# Reading a minibinder's interface with an aminoglycoside acetyltransferase

The surface this binder covers is a stretch of strands, flanked by loops and a helix, on an aminoglycoside 6'-acetyltransferase from Rhodobacterales. The binder, 81 residues long, meets it with two helices. All structures and binding effects here come from computation, and none is measured.

Target: MRNYDFRRFTDNDIPLLRQWLHVAHVRAWWPDPDRQIAQFTKHMSDRNFDIRMVNLANRPFAFIFDFDTRASGKAEFSDLPARSRGMGTFVGNPDFLGPGHATGYIEARVHDLRRNHGLVAVGPNTTDTRTISIYRQAGFQPRRLAGTNDGKLVQVMTHL

Starting binder: SEEKEELLLFYIEQLAEFARELRRSGGSGSARSRRQRKAVKQLMDYISRVYFGDDDDDDDDDDDDLAALFRRIKRLYARLI

Folding the sequences together gives this model.
Amino acid sequence: MRNYDFRRFTDNDIPLLRQWLHVAHVRAWWPDPDRQIAQFTKHMSDRNFDIRMVNLANRPFAFIFDFDTRASGKAEFSDLPARSRGMGTFVGNPDFLGPGHATGYIEARVHDLRRNHGLVAVGPNTTDTRTISIYRQAGFQPRRLAGTNDGKLVQVMTHL
Amino acid sequence: SEEKEELLLFYIEQLAEFARELRRSGGSGSARSRRQRKAVKQLMDYISRVYFGDDDDDDDDDDDDLAALFRRIKRLYARLI
Repeated sequence: MRNYDFRRFTDNDIPLLRQWLHVAHVRAWWPDPDRQIAQFTKHMSDRNFDIRMVNLANRPFAFIFDFDTRASGKAEFSDLPARSRGMGTFVGNPDFLGPGHATGYIEARVHDLRRNHGLVAVGPNTTDTRTISIYRQAGFQPRRLAGTNDGKLVQVMTHL
Repeated sequence: SEEKEELLLFYIEQLAEFARELRRSGGSGSARSRRQRKAVKQLMDYISRVYFGDDDDDDDDDDDDLAALFRRIKRLYARLI
């Protein structure tokens, strides 16, 4: 396993996150960069959210966050047990899009989260099959299709 | 591959379940309901293209049980959306 570091997201990271949100492979599934920045900035002060920059050898390359599913109000996670964590992530730096990095850091983060929480869940869009495959490789299993609060379909996947 | 077939079966099963939910909701004209129906249509188009190709060939090979199940799902949704 590579030595990924999960450093807390701070205001100093906002310019890099904004840059990443304008990159084509990120925008495909994370639209509206200004809205995304506003939401994550709000969540920085929300103790139900944990937002991290993923680094390898002091090079930031990915963005990851997790949250209490019950506190989130997300319809796709509403039937999960208490203390379940939802998770979202993307690789920002295109040099890290090669095979192994996403699976590697997701495995490492889920292993860390599972030490203190029972279940970790993700909800990729049903047609984001690359992300679904990465989550399967990281040990997530599909559980159901679910509608989101804004009417999209996602594949709810859990790590047990 | 086995993973691809497992995902397709999962989608077929979940689409059947979701059709029951849509019938219970009475075909609402709300913006959320319209977006959900559009998202279902997009998923079915995706399955057609990725798992079965873009051909509109109705001459089905009966050796592919998943193709038959998916055709039944498409017919079901044609009456719902």

Residues numbered 46 or lower below belong to the binder, and higher numbers to the target. Each mutant is made from, and compared with, the parent sequence, meaning the best design so far.

## Tyrosine in place of Phe10, tryptophan in place of Phe18, phenylalanine in place of Tyr46

On the binder's first helix, Phe10 lies against the target's Pro142, Arg143, Arg144 and Gln155, and Phe18 against Leu153. On the second, Tyr46 touches Thr127 and hydrogen-bonds to Thr129. Should this mutant be considered a downgrade?

Yes, a predicted downgrade, with no reliable binding arrangement. Added bulk or the missing hydroxyl could be responsible, but the three mutations cannot be separated.

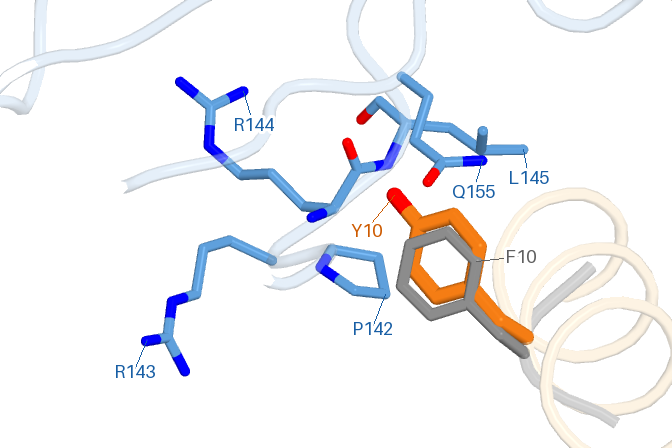
Tyrosine in place of Phe10, laid onto the parent's pose near Pro142, Arg143, Arg144 and Gln155, with the old side chain gray, the new one orange and target residues blue. Dashes in these pictures mark polar contacts in a single prediction; the text goes by what most predictions agree on, which may be fewer bonds.

## Leucine in place of Glu3, histidine in place of Tyr46

Glu3 only grazes the target's Arg136, while Tyr46 rests on Thr127 and Thr129. What's the likely effect?

Likely no real change, so the parent stays. Leu3 remains peripheral, and His46 keeps both the Thr127 contact and the Thr129 hydrogen bond, apparently standing in for tyrosine here.

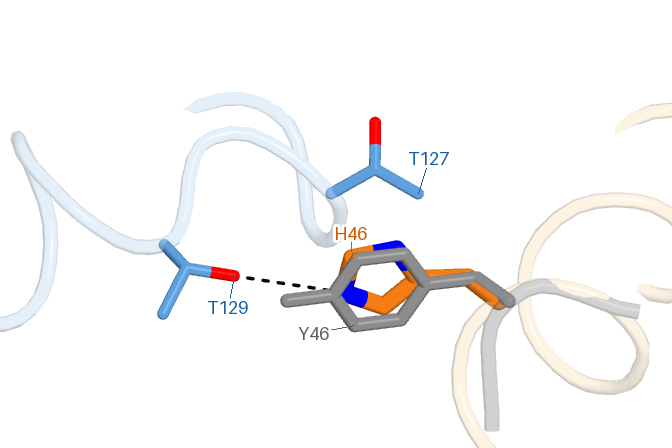
Histidine in place of Tyr46, with Thr127 and Thr129.

## Phenylalanine in place of Leu43

Leu43, on the second helix, touches the target's Thr126. Does this mutation impair binding?

No, it improves predicted binding and is carried forward. Phe43 keeps Thr126 and also reaches Leu145 and Leu153. Covering these hydrophobic strand residues probably outweighs the lost Glu6–Arg136 salt bridge and the lost hydrogen bonds from Tyr11 and Tyr46.

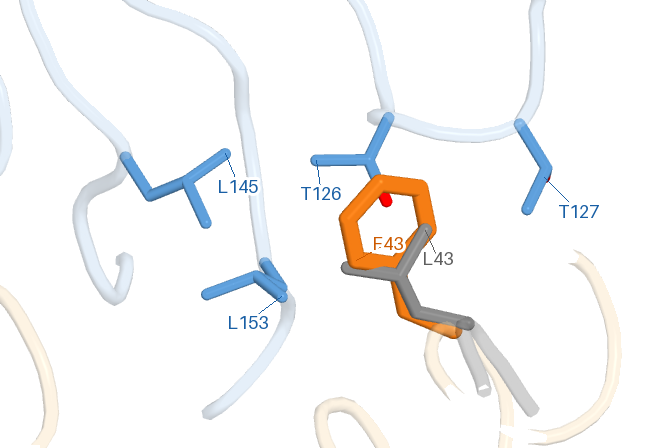
Phenylalanine in place of Leu43, with Thr126, Thr127, Leu145 and Leu153.

## Isoleucine in place of Arg35

Arg35, on the second helix, hydrogen-bonds to the backbone of the target's Asp150 and leans on Gly151. Is this mutant a step down?

Yes, a large one in the prediction, which no longer places the binder with confidence. Short, branched and nonpolar, isoleucine may be a poor match for this loop's exposed backbone.

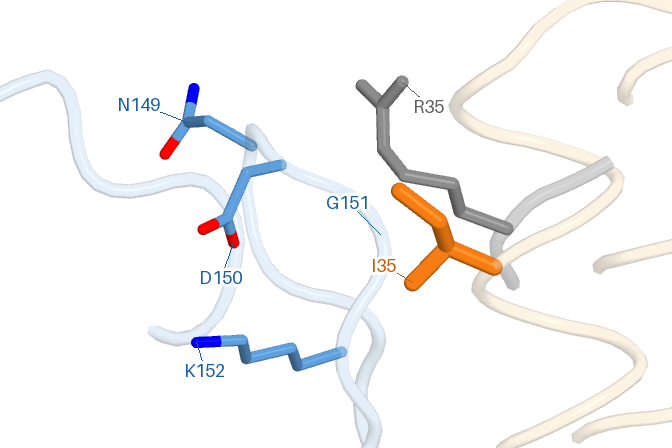
Isoleucine in place of Arg35, with Asn149, Asp150, Gly151 and Lys152.

## Methionine in place of Arg32, isoleucine in place of Ala39, proline in place of Tyr46

Arg32 hydrogen-bonds to the target's Thr148 backbone, Ala39 touches Lys152, and Tyr46 meets Thr127 and Thr129. What are these second-helix mutations likely to do?

A large loss in binding is likely, and no dependable complex emerges. Proline can break a helix, isoleucine may crowd the interface, and methionine cannot make arginine's hydrogen bond. Any could contribute.

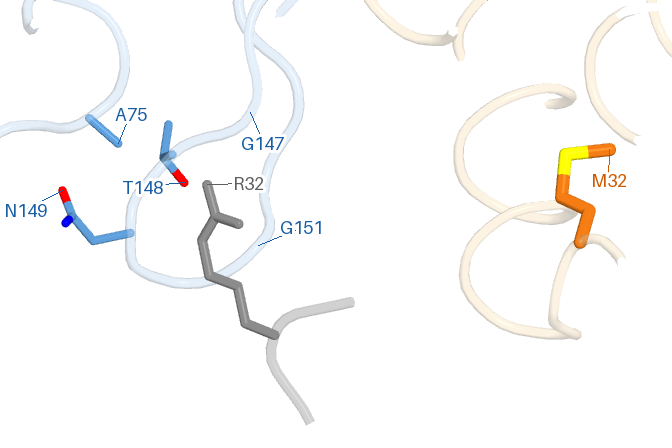
Methionine in place of Arg32, laid onto the parent's pose near Gly147, Thr148 and Asn149.

## Phenylalanine in place of Leu7, tyrosine in place of Arg35

Leu7, on the first helix, has no lasting target contact, while Arg35 engages Asp150 and Gly151. Does this pair impair binding?

No, predicted binding improves, and both mutations are kept. Phe7 reaches Thr129 and Ile132 on the target's helix, and Tyr35 lies against Gly151. Arginine's hydrogen bond is thus dispensable here, perhaps because a flat ring covers glycine better than isoleucine can. Neither mutation can be credited alone.

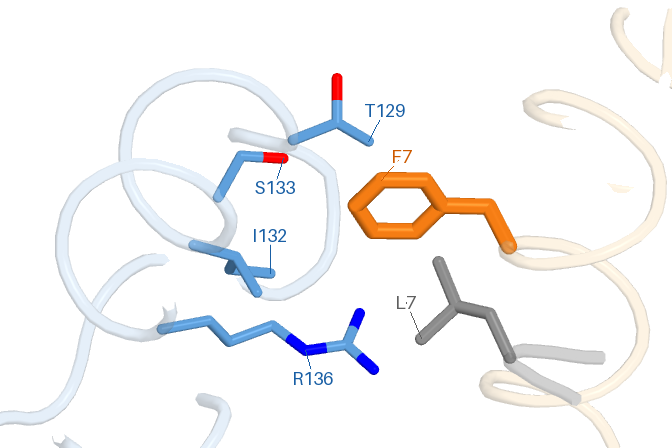
Phenylalanine in place of Leu7, with Thr129, Ile132, Ser133 and Arg136.

## Histidine in place of Tyr46

In the current parent, Tyr46 rests on the target's Thr127. Should this single mutation count as a downgrade?

Yes, a severe predicted downgrade, leaving the binder's placement uncertain. The contacts do not explain why, given that histidine was tolerated earlier alongside Leu3. Its effect seems to depend on the surrounding sequence.

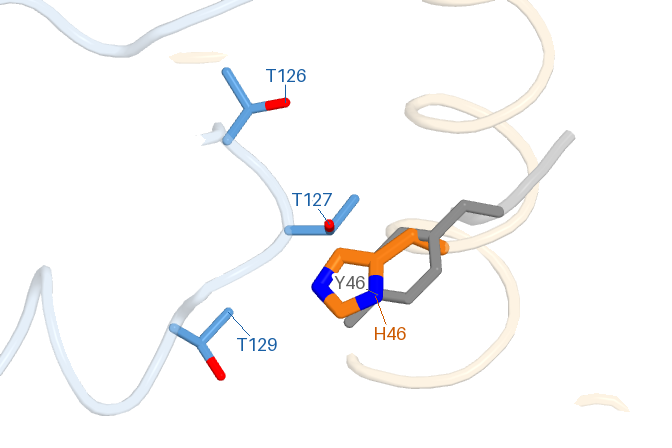
Histidine in place of Tyr46, with Thr126, Thr127 and Thr129.

## Threonine in place of Phe18, threonine in place of Glu21

Phe18 covers the target's Leu145 and Leu153, and Glu21 brushes Arg144 and Leu145. What's the likely effect?

Likely little change, and the parent is retained. Thr21 makes no steady contact. Thr18 gives up Leu153 but touches Leu145 and hydrogen-bonds to its backbone, which may compensate for the missing ring.

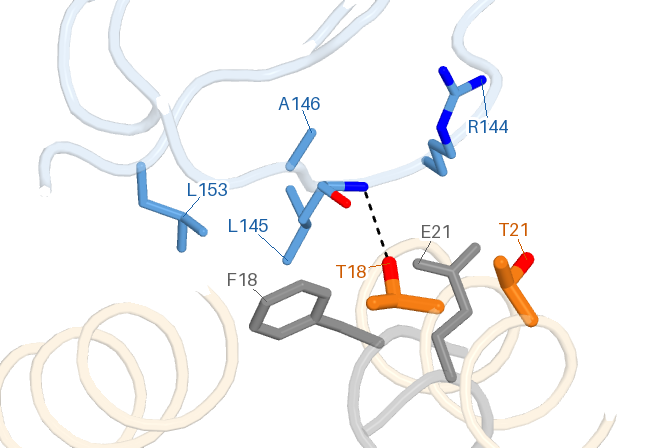
Threonine in place of Phe18 and of Glu21, with Arg144, Leu145, Ala146 and Leu153.

## Aspartate in place of Phe7, threonine in place of Ala39

Phe7 sits on the target's Thr129 and Ile132, while Ala39 skims Gly151, Lys152 and Leu153. Do these mutations impair binding?

Yes, predicted binding is badly impaired, with no credible docked arrangement. A charge beside hydrophobic Ile132 could be costly, as could a branched side chain at position 39.

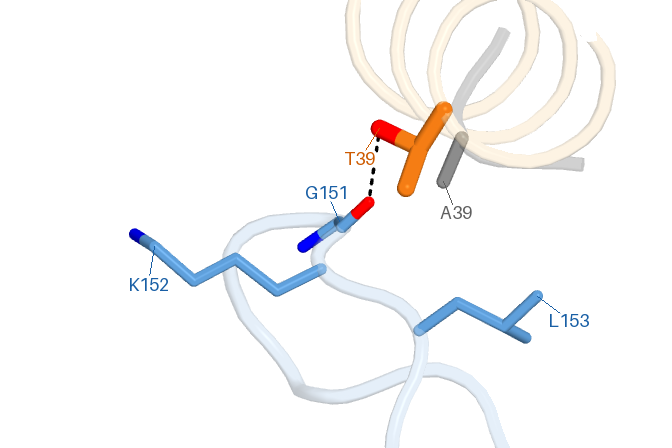
Threonine in place of Ala39, with Gly151, Lys152 and Leu153.

## Glutamine in place of Phe10, methionine in place of Leu15

Phe10 contacts the target's Ile132, Pro142 and Gln155, and Leu15 contacts Leu145. Is this mutant a downgrade?

Yes, a large predicted downgrade, and the model cannot settle on a complex. Polar glutamine plausibly covers Ile132 and Pro142 poorly, although the methionine may share the blame.

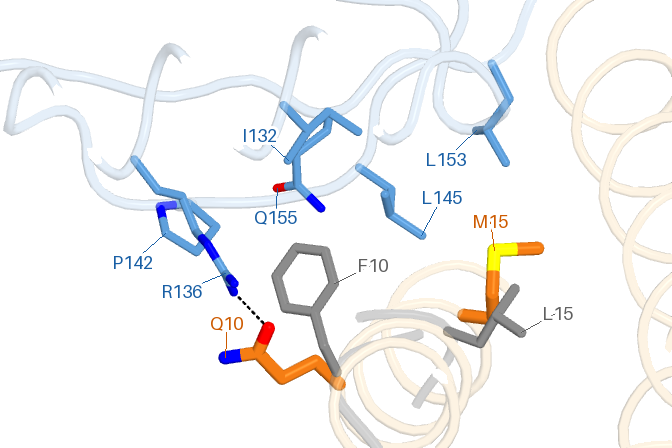
Glutamine in place of Phe10 and methionine in place of Leu15, with Ile132, Pro142, Leu145 and Gln155.

## Tyrosine in place of Phe7, methionine in place of Phe18

Phe7 lies on the target's Thr129 and Ile132, and Phe18 on Leu145 and Leu153. What is likely to happen to binding?

Likely a large loss. Tyr7 hydrogen-bonds to the Thr129 backbone but leaves Ile132, Met18 keeps only Leu145, and Tyr35 shifts off Gly151. Reduced hydrophobic coverage may matter, though Thr18 gave up Leu153 without apparent cost.

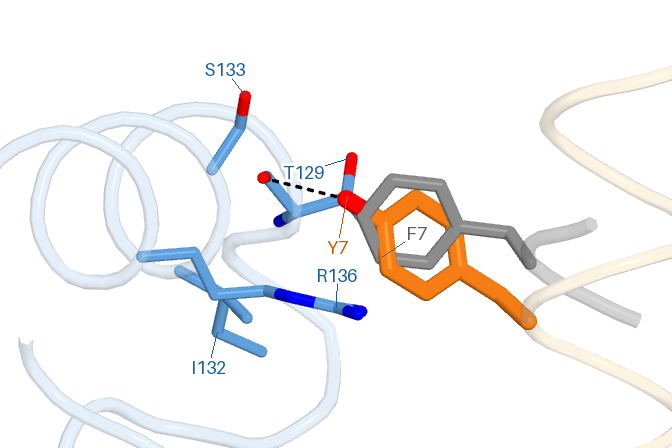
Tyrosine in place of Phe7, with Thr129, Ile132, Ser133 and Arg136.

## Aspartate in place of Glu3, glutamate in place of Lys4, leucine in place of Gln36

Glu3 and Lys4 have no steady hold on the target, while Gln36, on the second helix, touches Gly147. Do these mutations weaken binding?

No, they strengthen it in the prediction, and all three are carried forward. Leu36 touches Gly147 and Gly151, and its backbone hydrogen-bonds to that of Gly151. Phe7 moves from Thr129 and Ile132 to Arg136. A closer fit around the glycines may help. Asp3 and Glu4 make no lasting contacts, but the added negative charge could suit this arginine-rich surface.

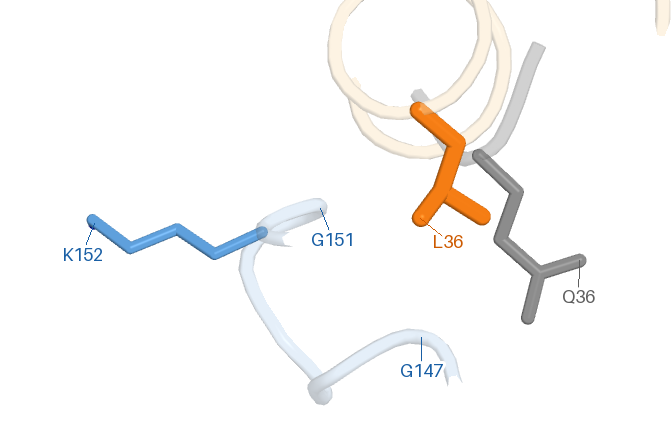
Leucine in place of Gln36, with Gly147, Gly151 and Lys152.

## Histidine in place of Tyr35, aspartate in place of Phe43

Tyr35 covers the target's Gly151, and Phe43 spans Thr126, Leu145 and Leu153. Should this mutant be rated below its parent?

Yes, far below in predicted binding, and no trustworthy arrangement is found. Putting a carboxylate against two leucines is the probable cause, though His35 is not tested separately.

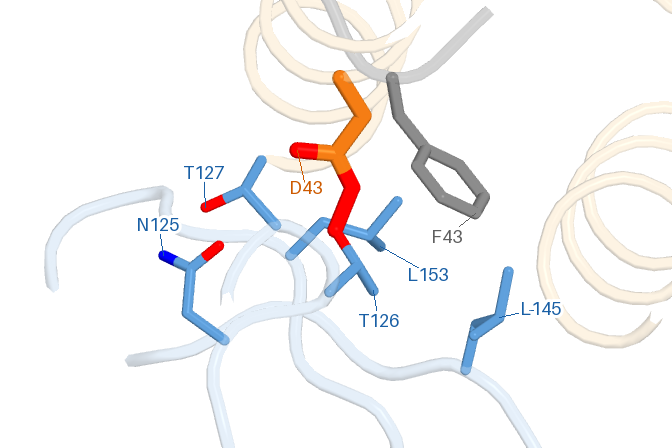
Aspartate in place of Phe43, with Thr126, Thr127, Leu145 and Leu153.

## Glutamine in place of Tyr11, histidine in place of Tyr46

Tyr11, on the first helix, hydrogen-bonds to the target's Gln155, and Tyr46 touches Thr127 and Thr129. What's the likely effect?

Likely a gain in binding, so both mutations join the parent sequence. Gln11 preserves the bond to Gln155, His46 touches Thr127 and hydrogen-bonds to Thr129, and Phe7 now reaches Ile132 and Pro142. The two smaller side chains may let the helices seat better together. Histidine's mixed history argues against crediting it alone.

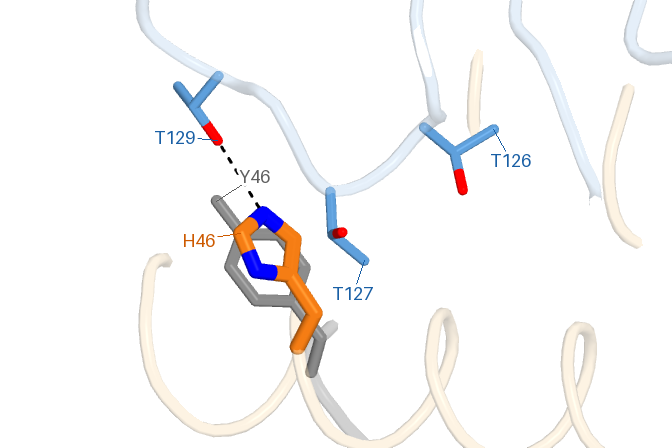
Histidine in place of Tyr46, with Thr126, Thr127 and Thr129.

## Leucine in place of Phe10, serine in place of Ala39

Phe10 rests on the target's Pro142 and Arg143, and Ala39 on Leu153. Does this pair impair binding?

No, predicted binding is left intact, and the parent stays. Leu10 keeps only Pro142, while Ser39 touches Lys152 and Leu153 and hydrogen-bonds to the Gly151 backbone. Staying hydrophobic at position 10 and small at 39 may be enough.

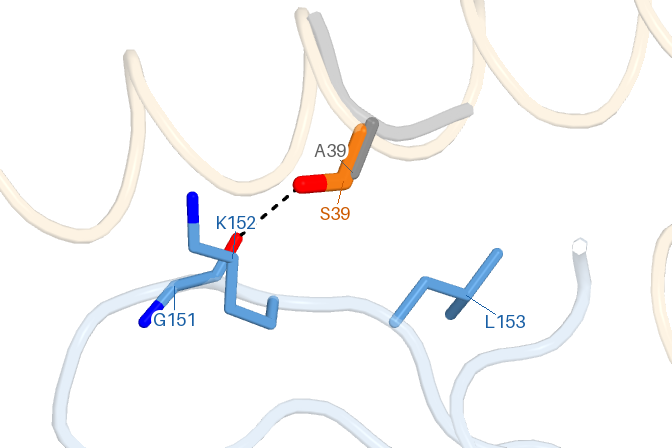
Serine in place of Ala39, with Gly151, Lys152 and Leu153.

## The resulting design

The best design is the mutant that introduces Gln11 and His46 together, and it also carries Asp3, Glu4, Phe7, Tyr35, Leu36 and Phe43. It is predicted to bind far better than the starting binder, through a confidently modelled interface.

Final binder: SEDEEEFLLFQIEQLAEFARELRRSGGSGSARSRYLRKAVKQFMDHISRVYFGDDDDDDDDDDDDLAALFRRIKRLYARLI

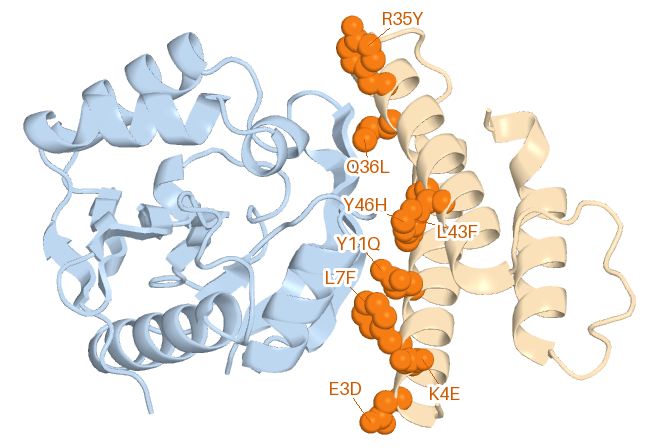
The final complex, with the target pale blue, the binder pale orange and side chains that differ from the start as orange spheres.

## What this target wants from a binder

The predictions favor hydrophobic coverage of the target's strands. The clearest case is phenylalanine at binder position 43, spanning Thr126, Leu145 and Leu153, with Phe18 on the same leucines, although threonine is tolerated there. Near Ile132, Arg136 and Pro142, they favor phenylalanine at 7 and phenylalanine or leucine at 10.

Around Gly151, the favored combination is tyrosine at 35, leucine at 36 and a small alanine or serine at 39. Polar partners complete the interface: Arg32 for the Gly147 and Thr148 backbone, Gln11 for Gln155, and His46 for Thr129, the last favored only in the company of Gln11.

The predictions disfavor isoleucine at 35 and, on the weaker evidence of combined mutations, aspartate at 7 or 43, tyrosine or other polar replacements at 7 or 10, branched side chains at 39, and proline at 46.